Interviewer: What surface does the binder cover on this target, the CRISPR-associated endoribonuclease Cas2 from Bacillales?

The target sequence is MRRYVIVSYDISDPRRWRKVYKIVRGYGTHIQYSVFLCQLTERDEAELRELLLDVIHHSMDQVIFARLGTVQSKAAERNMTCIGRDFVPMDLKGFVF

The starting minibinder is QSIRIRVKTKGALLALIRRYRRLYRRNRSRRRRLAFILRFLIVVYPVVNALNGEDDDDVDVDIDIEGIS

Folding the sequences together gives this model.
């Protein structure tokens, strides 16, 4: 069964960053800087995790996986094409970094 | 060095965002990590919203954070 998984990474070294990018772009669609939306089986996710954990520096780098619901919702799939450009809700714009 | 978070509603996800906003403001030593997590959660919300539409429940989001905690 395939699931939507959002993968995001914060990689401190440019060479490792390019390696991570090349790996992740094989699994999903770029939606924002260092953020990908993937549709993965459990096997795909395990493979992706293994590849990323082999590349990142465990004390300097960070990767987040957000496993979402299954890919079976027809309405949700239509709405996914609208996310890749502007997706920050107005009530969240007040966050300061 | 991993953190696992599961949320079941859009409201719980917003509460999590608010919690990380507070941690970010209060935690100068982890500010880079907290900012990255917070930025990620802000991206997750519109994706979840598109997947579930108007429905607030049955938002099964399982978040794994790998790396320095």
């Amino acid at each position: 069964m395939r699931r939507y998984v959002i993968v995001s990474y914060d990689i401190s070294d440019p060479r490792r960053w390019r390696k991570v990018y090349k790996i992740v772009r094989g699994y999903g669609t770029h939606i924002q800087y260092s953020v990908f939306l993937c549709q993965l089986t459990e096997r795909d996710e395990a493979e992706l995790r293994e590849l990323l954990l082999d590349v990142i520096h465990h004390s300097m780098d960070q990767v987040i996986f957000a496993r979402l619901g299954t890919v079976q919702s027809k309405a949700a799939e239509r709405n996914m094409t609208c996310i890749g450009r502007d997706f920050v809700p107005m009530d969240l714009k007040g966050f300061v970094f | 060095q991993s953190i696992r978070i599961r949320v079941k509603t859009k409201g719980a996800l917003l509460a999590l965002i608010r919690r990380y906003r507070r941690l970010y403001r209060r935690n100068r030593s982890r500010r880079r990590r907290l900012a990255f997590i917070l930025r990620f959660l802000i991206v997750v919300y519109p994706v979840v919203n598109a997947l579930n539409g108007e429905d607030d429940d049955d938002v099964d989001v399982d978040i794994d954070i790998e790396g320095i905690s």

Designer: It covers a largely hydrophobic face of the target's sheet, including I6, I64, A66 and L68, and reaches the tail around F95. The binder's second helix lies across that face, while its second strand pairs with the target's edge from V63 to R67. All structures and binding changes here are computed predictions, not observations.

Interviewer: The first candidate is L51A. In the binder's second helix, L51 rests against the target's Y4, L68 and A76. What happens?

Designer: The modelled interface deteriorates sharply, with no reliable placement for the binder. Alanine is probably too short to fill that pocket. The starting design remains the parent.

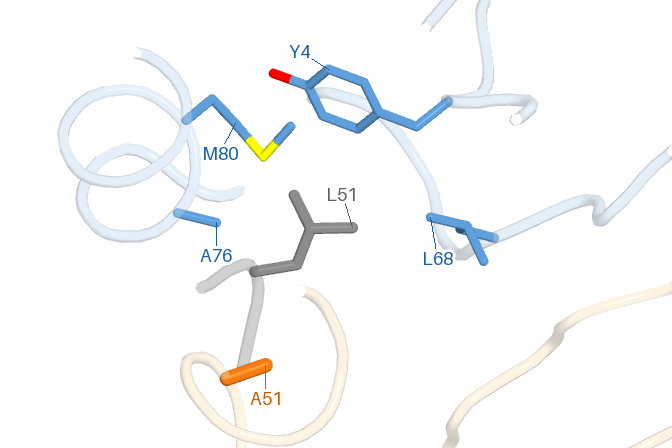
L51A overlaid on the parent's pose near target Y4, L68, A76 and M80, with the old side chain gray, the new one orange and target residues blue. Throughout, dashed lines are the polar contacts of just the one model drawn; the text follows the consensus of the predictions, so the two can differ.

Interviewer: What about L38D, in the same helix, where leucine touches the target's F97?

Designer: It is predicted to be severely damaging, and the binding position becomes uncertain. A carboxylate likely suits this nonpolar setting poorly, so leucine stays.

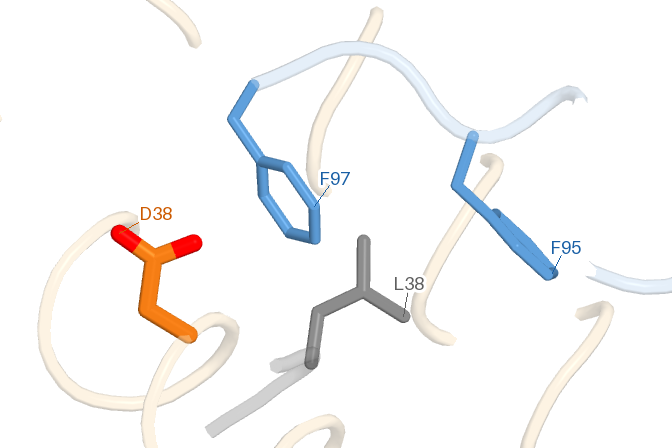
L38D overlaid on the parent's pose near target F95 and F97.

Interviewer: In the binder's second strand, I63 meets the target's A66. How does I63V fare?

Designer: Predicted affinity decreases greatly, and no dependable pose emerges. Losing one methylene could loosen the packing, though the contacts don't explain so large an effect. The parent is unchanged.

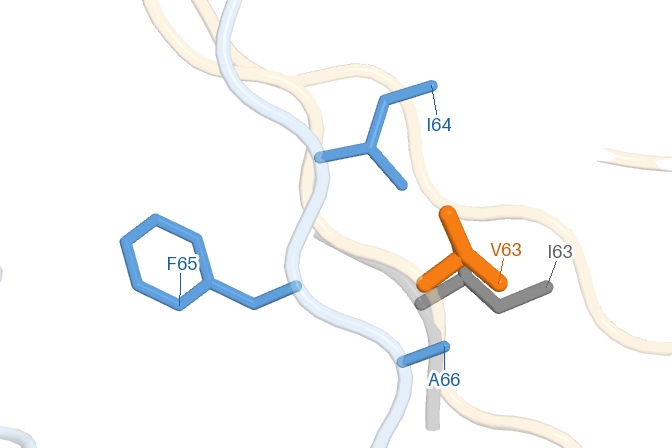
I63V beside target I64, F65 and A66.

Interviewer: Back in the second helix, V43 touches the target's F87. What does V43I do?

Designer: The modelled interface improves greatly, making this the new parent. Isoleucine contacts the target's Q32 and V35 instead, probably because it reaches farther across the sheet. A potentially repulsive approach between binder R4 and target R67 also disappears.

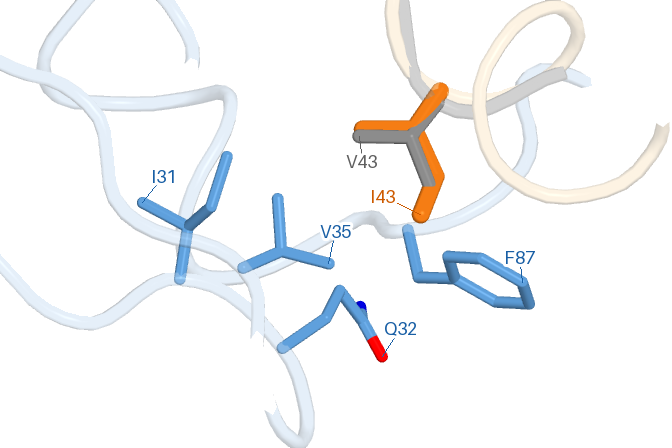
V43I among target I31, Q32, V35 and F87.

Interviewer: Next is F40V/I68N. Helical F40 covers the target's I6, S8, I64 and A66, while I68, in the end loop, touches S59 and makes a backbone hydrogen bond with H58.

Designer: The pair is predicted to be beneficial and is carried forward. V40 retains the I64 contact, and N68 forms backbone bonds with the target's H58, M60 and D61, although binder R4 approaches target R67 again. Better loop anchoring may help, but neither substitution is isolated.

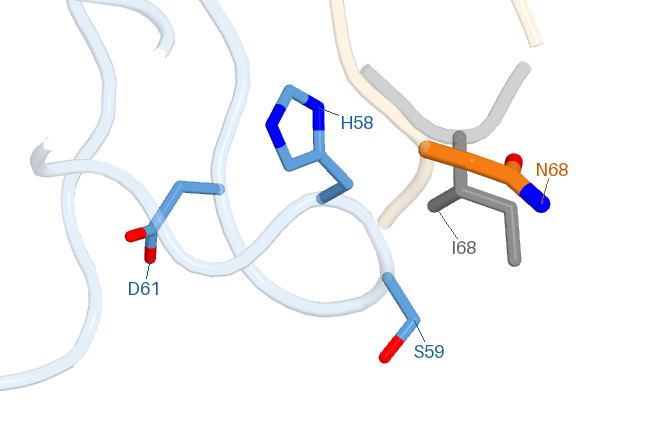
I68N beside target H58, S59 and D61.

Interviewer: Consider R39K/L51V/G67E. Helical R39 now hydrogen-bonds to the backbone of target Y33, L51 contacts Y4, L68 and M80, and loop residue G67 grazes H58, D61 and Q62.

Designer: This combination is predicted to be highly deleterious, with no trustworthy pose, and is dropped. Lysine may miss the hydrogen bond, valine may underfill the pocket, or glutamate may repel the target's D61. Their effects can't be separated.

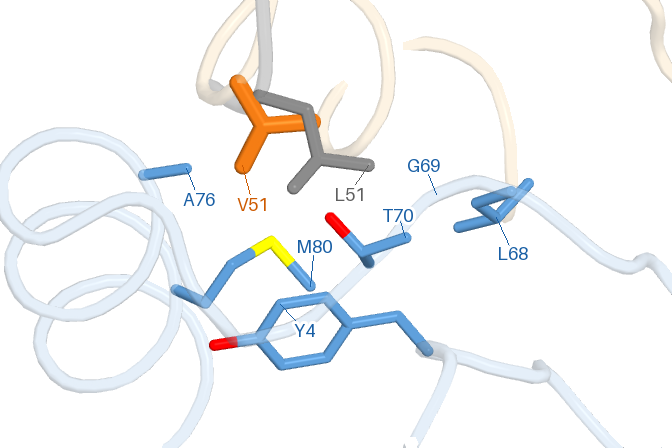
L51V overlaid on the parent's pose near target Y4, L68, G69, T70, A76 and M80.

Interviewer: And L51F alone, replacing that leucine against the target's Y4, L68 and M80?

Designer: Predicted affinity decreases, so leucine stays. The ring touches the target's Y4, G69, A76 and M80 but loses L68, and binder V44 leaves target I6. A rigid ring may shift the helix, despite new contacts from the first helix to target F97.

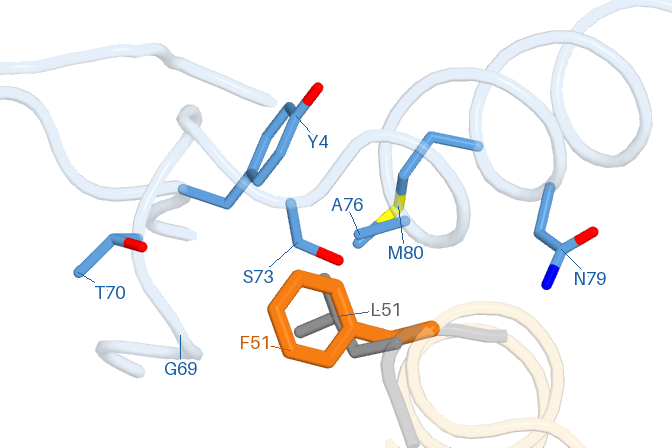
L51F among target Y4, G69, T70, S73, A76, N79 and M80.

Interviewer: What of R32K/F36S/S69A? In the second helix, R32 forms a salt bridge with target D10, and F36 lies against S8, Y9, D10, Q62 and I64. Terminal S69 hydrogen-bonds to Q62.

Designer: The modelled interface deteriorates badly, and the parent stands. K32 only brushes D10, S36 exchanges broad packing for a hydrogen bond to D10, and A69 has no lasting contact. All three losses could contribute.

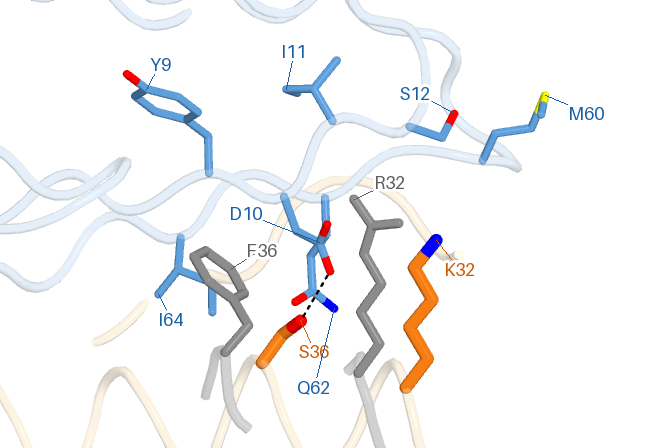
F36S and R32K near target Y9, D10, I11, S12, M60, Q62 and I64.

Interviewer: Late in that helix, A50 touches the target's N79 and I83, with a backbone hydrogen bond to N79. How about A50L?

Designer: It is predicted to be neutral and is not retained. Leucine touches the same residues but loses the hydrogen bond, so any extra packing may merely compensate.

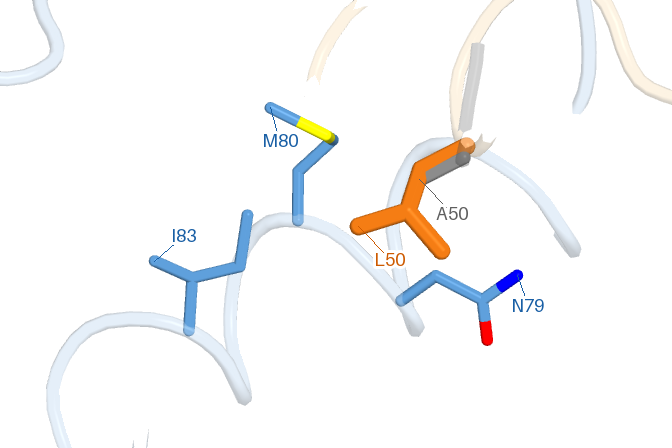
A50L beside target N79, M80 and I83.

Interviewer: R39L substitutes the arginine that bonds to the backbone of target Y33. What follows?

Designer: Predicted affinity decreases steeply, and the binder's placement is unresolved. Leucine's side chain cannot donate that hydrogen bond, which may be an important anchor. Arginine stays.

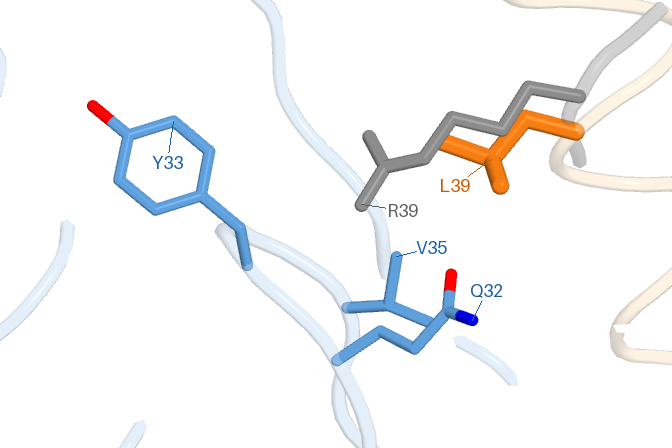
R39L overlaid on the parent's pose near target Q32, Y33 and V35.

Interviewer: Now I43Y/E66A. I43 contacts the target's Q32 and V35. In the second strand, E66 forms a salt bridge with R49, touches L53 and F65, and pairs with V63's backbone.

Designer: Together they are predicted to be very damaging and are discarded. Y43 adds the target's I31, F87 and P89 and a hydrogen bond to Q32, but binder R39 loses its bond to Y33. A66 keeps only the backbone pairing. Crowding by tyrosine, the missing glutamate, or both could be responsible.

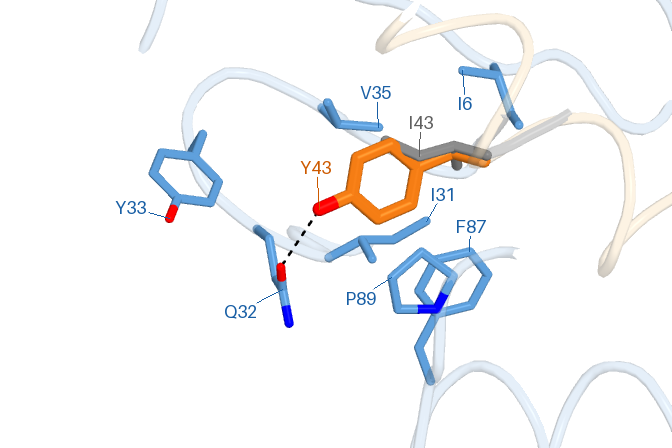
I43Y among target I6, I31, Q32, Y33, V35, F87 and P89.

Interviewer: On that strand, D62 has both a backbone hydrogen bond and a salt bridge with target R67. What does D62Q bring?

Designer: Predicted affinity increases, and this becomes the parent. Glutamine keeps the backbone bond and lies against R67, while binder R4 is no longer close to that arginine. Relief of repulsion may outweigh the lost salt bridge.

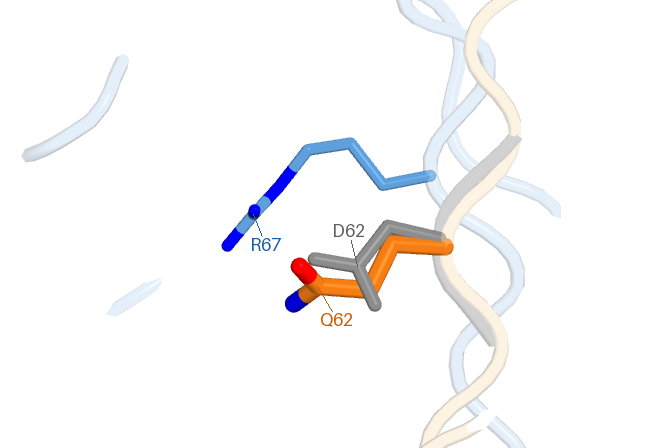
D62Q beside target R67.

Interviewer: What if that glutamine, bonded to and resting against target R67, changes again through Q62A?

Designer: Predicted affinity is essentially unchanged, and glutamine stays. Alanine preserves both interactions, suggesting that backbone pairing matters more here than a long side chain.

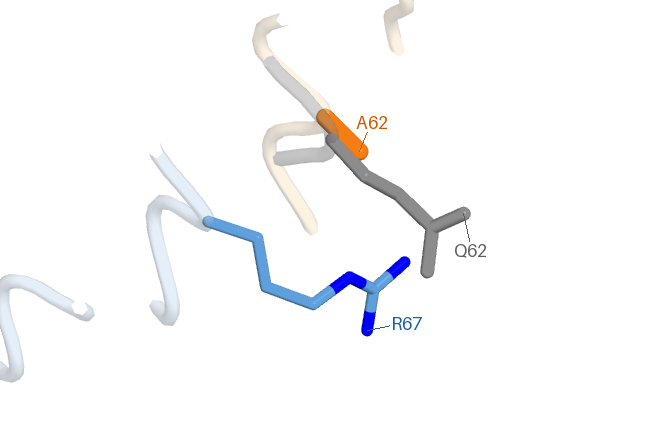
Q62A beside target R67.

Interviewer: Take R33Y/V59I. Helical R33 touches and hydrogen-bonds to the target's Q62, while loop residue V59 has no consistent target contact.

Designer: The pair is predicted to be tolerated, without displacing the parent. Y33 still touches Q62 without the hydrogen bond, and I59 remains off the interface. That bond appears dispensable.

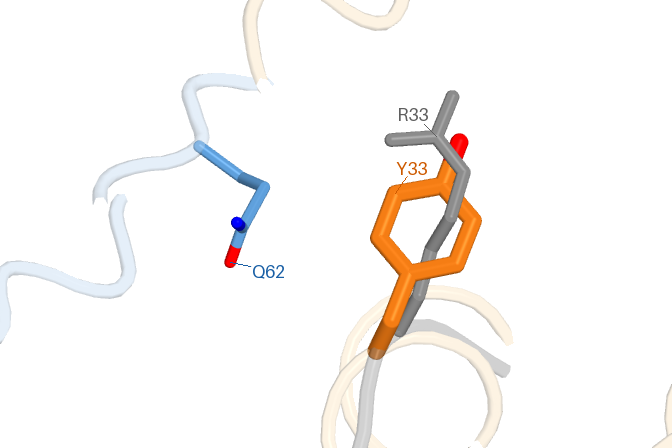
R33Y beside target Q62.

Interviewer: Then F36H/I42T/E66Y. F36 covers the target's S8, Y9, D10, Q62 and I64, and helical I42 touches L92. E66 has its R49 salt bridge, L53 and F65 contacts, and V63 pairing.

Designer: The set is predicted to be advantageous and becomes the parent. H36 keeps the ring's contacts and adds hydrogen bonds to the target's S8 and Q62. T42 retains L92 and gains packing and a backbone bond with M90. Y66 preserves its neighbors and pairing, now touching and hydrogen-bonding to R49. Rings with polar groups plausibly suit these mixed surfaces, but no single substitution can take the credit.

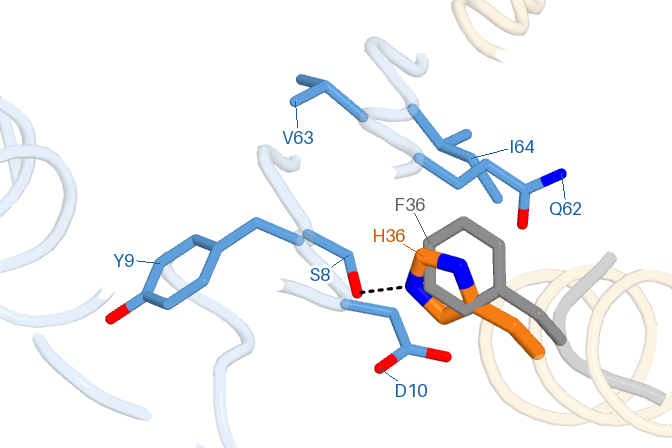
F36H among target S8, Y9, D10, Q62, V63 and I64.

Interviewer: What about I43L/V47K? I43 now contacts the target's V35 and F87, and V47, one helical turn along, meets I6, L68, M80, I83 and F87.

Designer: The modelled interface holds about level, so the parent remains. L43 touches Q32 and V35, while K47 keeps I6 and L68. Lysine's hydrocarbon stem may partly stand in for valine.

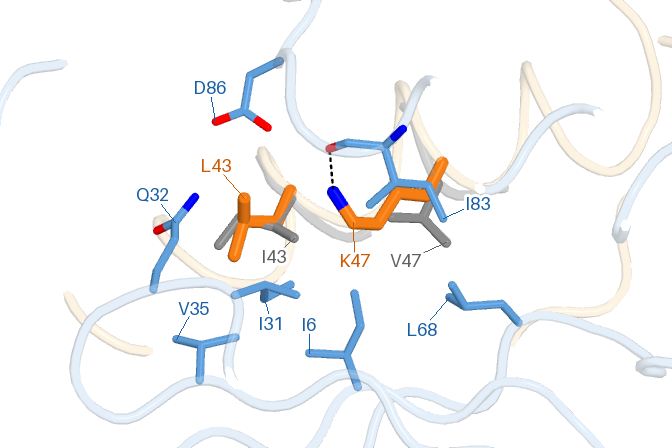
V47K and I43L near target I6, I31, Q32, V35, L68, I83 and D86.

Interviewer: Next comes I17K/R25Y/R33K. In the first helix, I17 touches the target's M90 and L92, and R25 has no regular partner. R33 now only skims target Q62.

Designer: These are predicted to be neutral together and are not adopted. Neither K17 nor Y25 holds a target contact, and K33 still skims Q62. These positions seem peripheral.

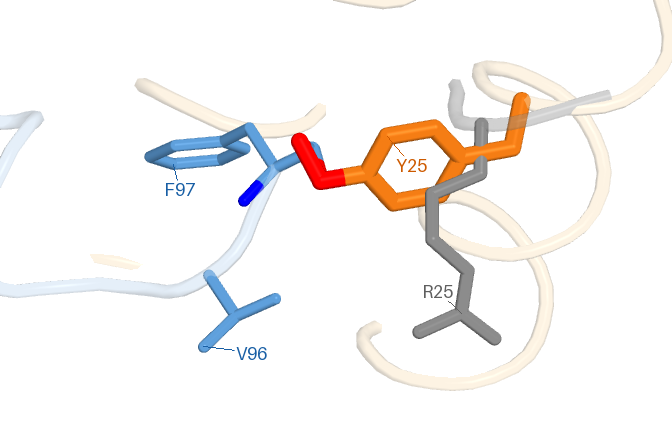
R25Y near target V96 and F97.

Interviewer: How does I43T/L51R fare, with I43 against the target's V35 and F87, and L51 against Y4, L68 and M80?

Designer: Predicted affinity hardly moves, and the parent is kept. T43 lightly touches I6 and Q32, while R51 hydrogen-bonds to L68's backbone. That bond may offset lost packing, although the contacts don't fully explain this tolerance at two previously sensitive positions.

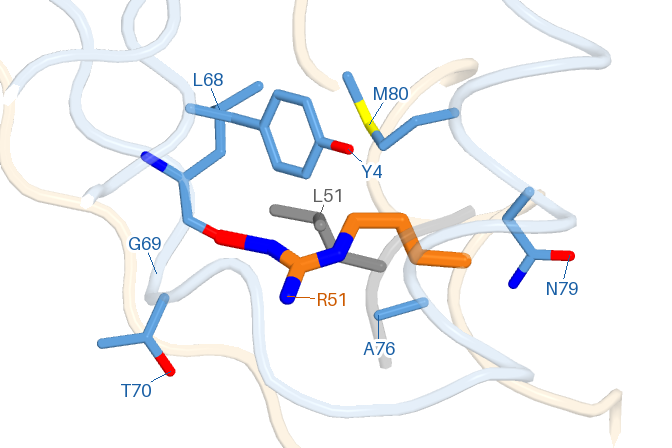
L51R among target Y4, L68, G69, T70, A76, N79 and M80.

Interviewer: And L14A, in the first helix, where leucine touches the target's M90?

Designer: It is predicted to be tolerated, with no gain over the parent. Alanine loses that contact, and binder T42 loses its backbone bond to M90, suggesting that this grip on the tail contributes little.

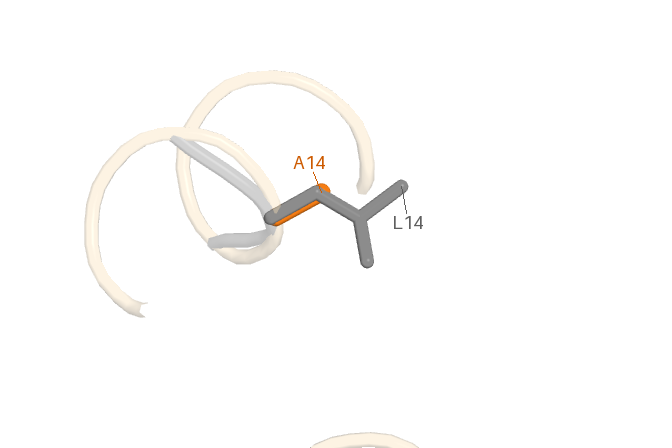
L14A with the parent overlaid on the new pose, and no target residue close enough to draw.

Interviewer: Which design is best overall?

Designer: The one carrying F36H/F40V/I42T/V43I/D62Q/E66Y/I68N. Its modelled interface is confidently placed and greatly improved over the start.

Its sequence is QSIRIRVKTKGALLALIRRYRRLYRRNRSRRRRLAHILRVLTIVYPVVNALNGEDDDDVDVQIDIYGNS

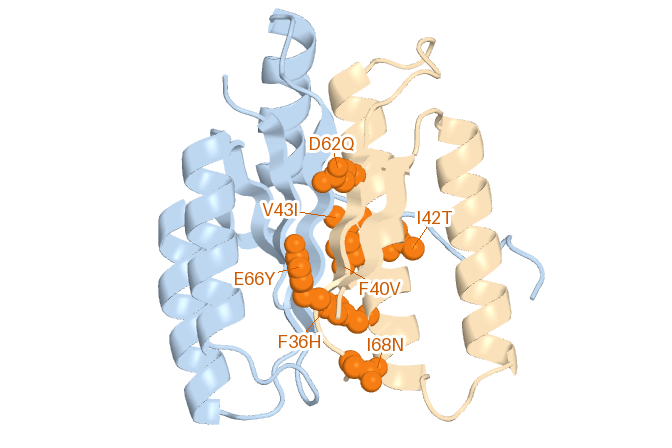
The final complex, with the target pale blue, the binder pale orange and side chains that differ from the start shown as orange spheres.

Interviewer: So what does this target want from a binder?

Designer: The predictions favor a helix over its sheet and a strand paired along its edge. In the binder's helix, they favor arginine at 39, leucine at 38 and isoleucine over valine at 43. Leucine suits 51, where alanine and phenylalanine are predicted to be damaging, although arginine is tolerated alongside T43.

On the strand, they favor isoleucine at 63 and an uncharged residue at 62, facing target R67. Evidence from combinations supports R32 against target D10, polar rings at 36 and 66, and V40, T42 and N68. Binder positions 14, 17, 25, 33, 50 and 59 appear more permissive.

The predictions argue against acid at 38, leucine at 39 and trimming 63, and, less directly, against serine at 36, tyrosine at 43 or alanine at 66. Extra contacts alone do not ensure higher predicted affinity.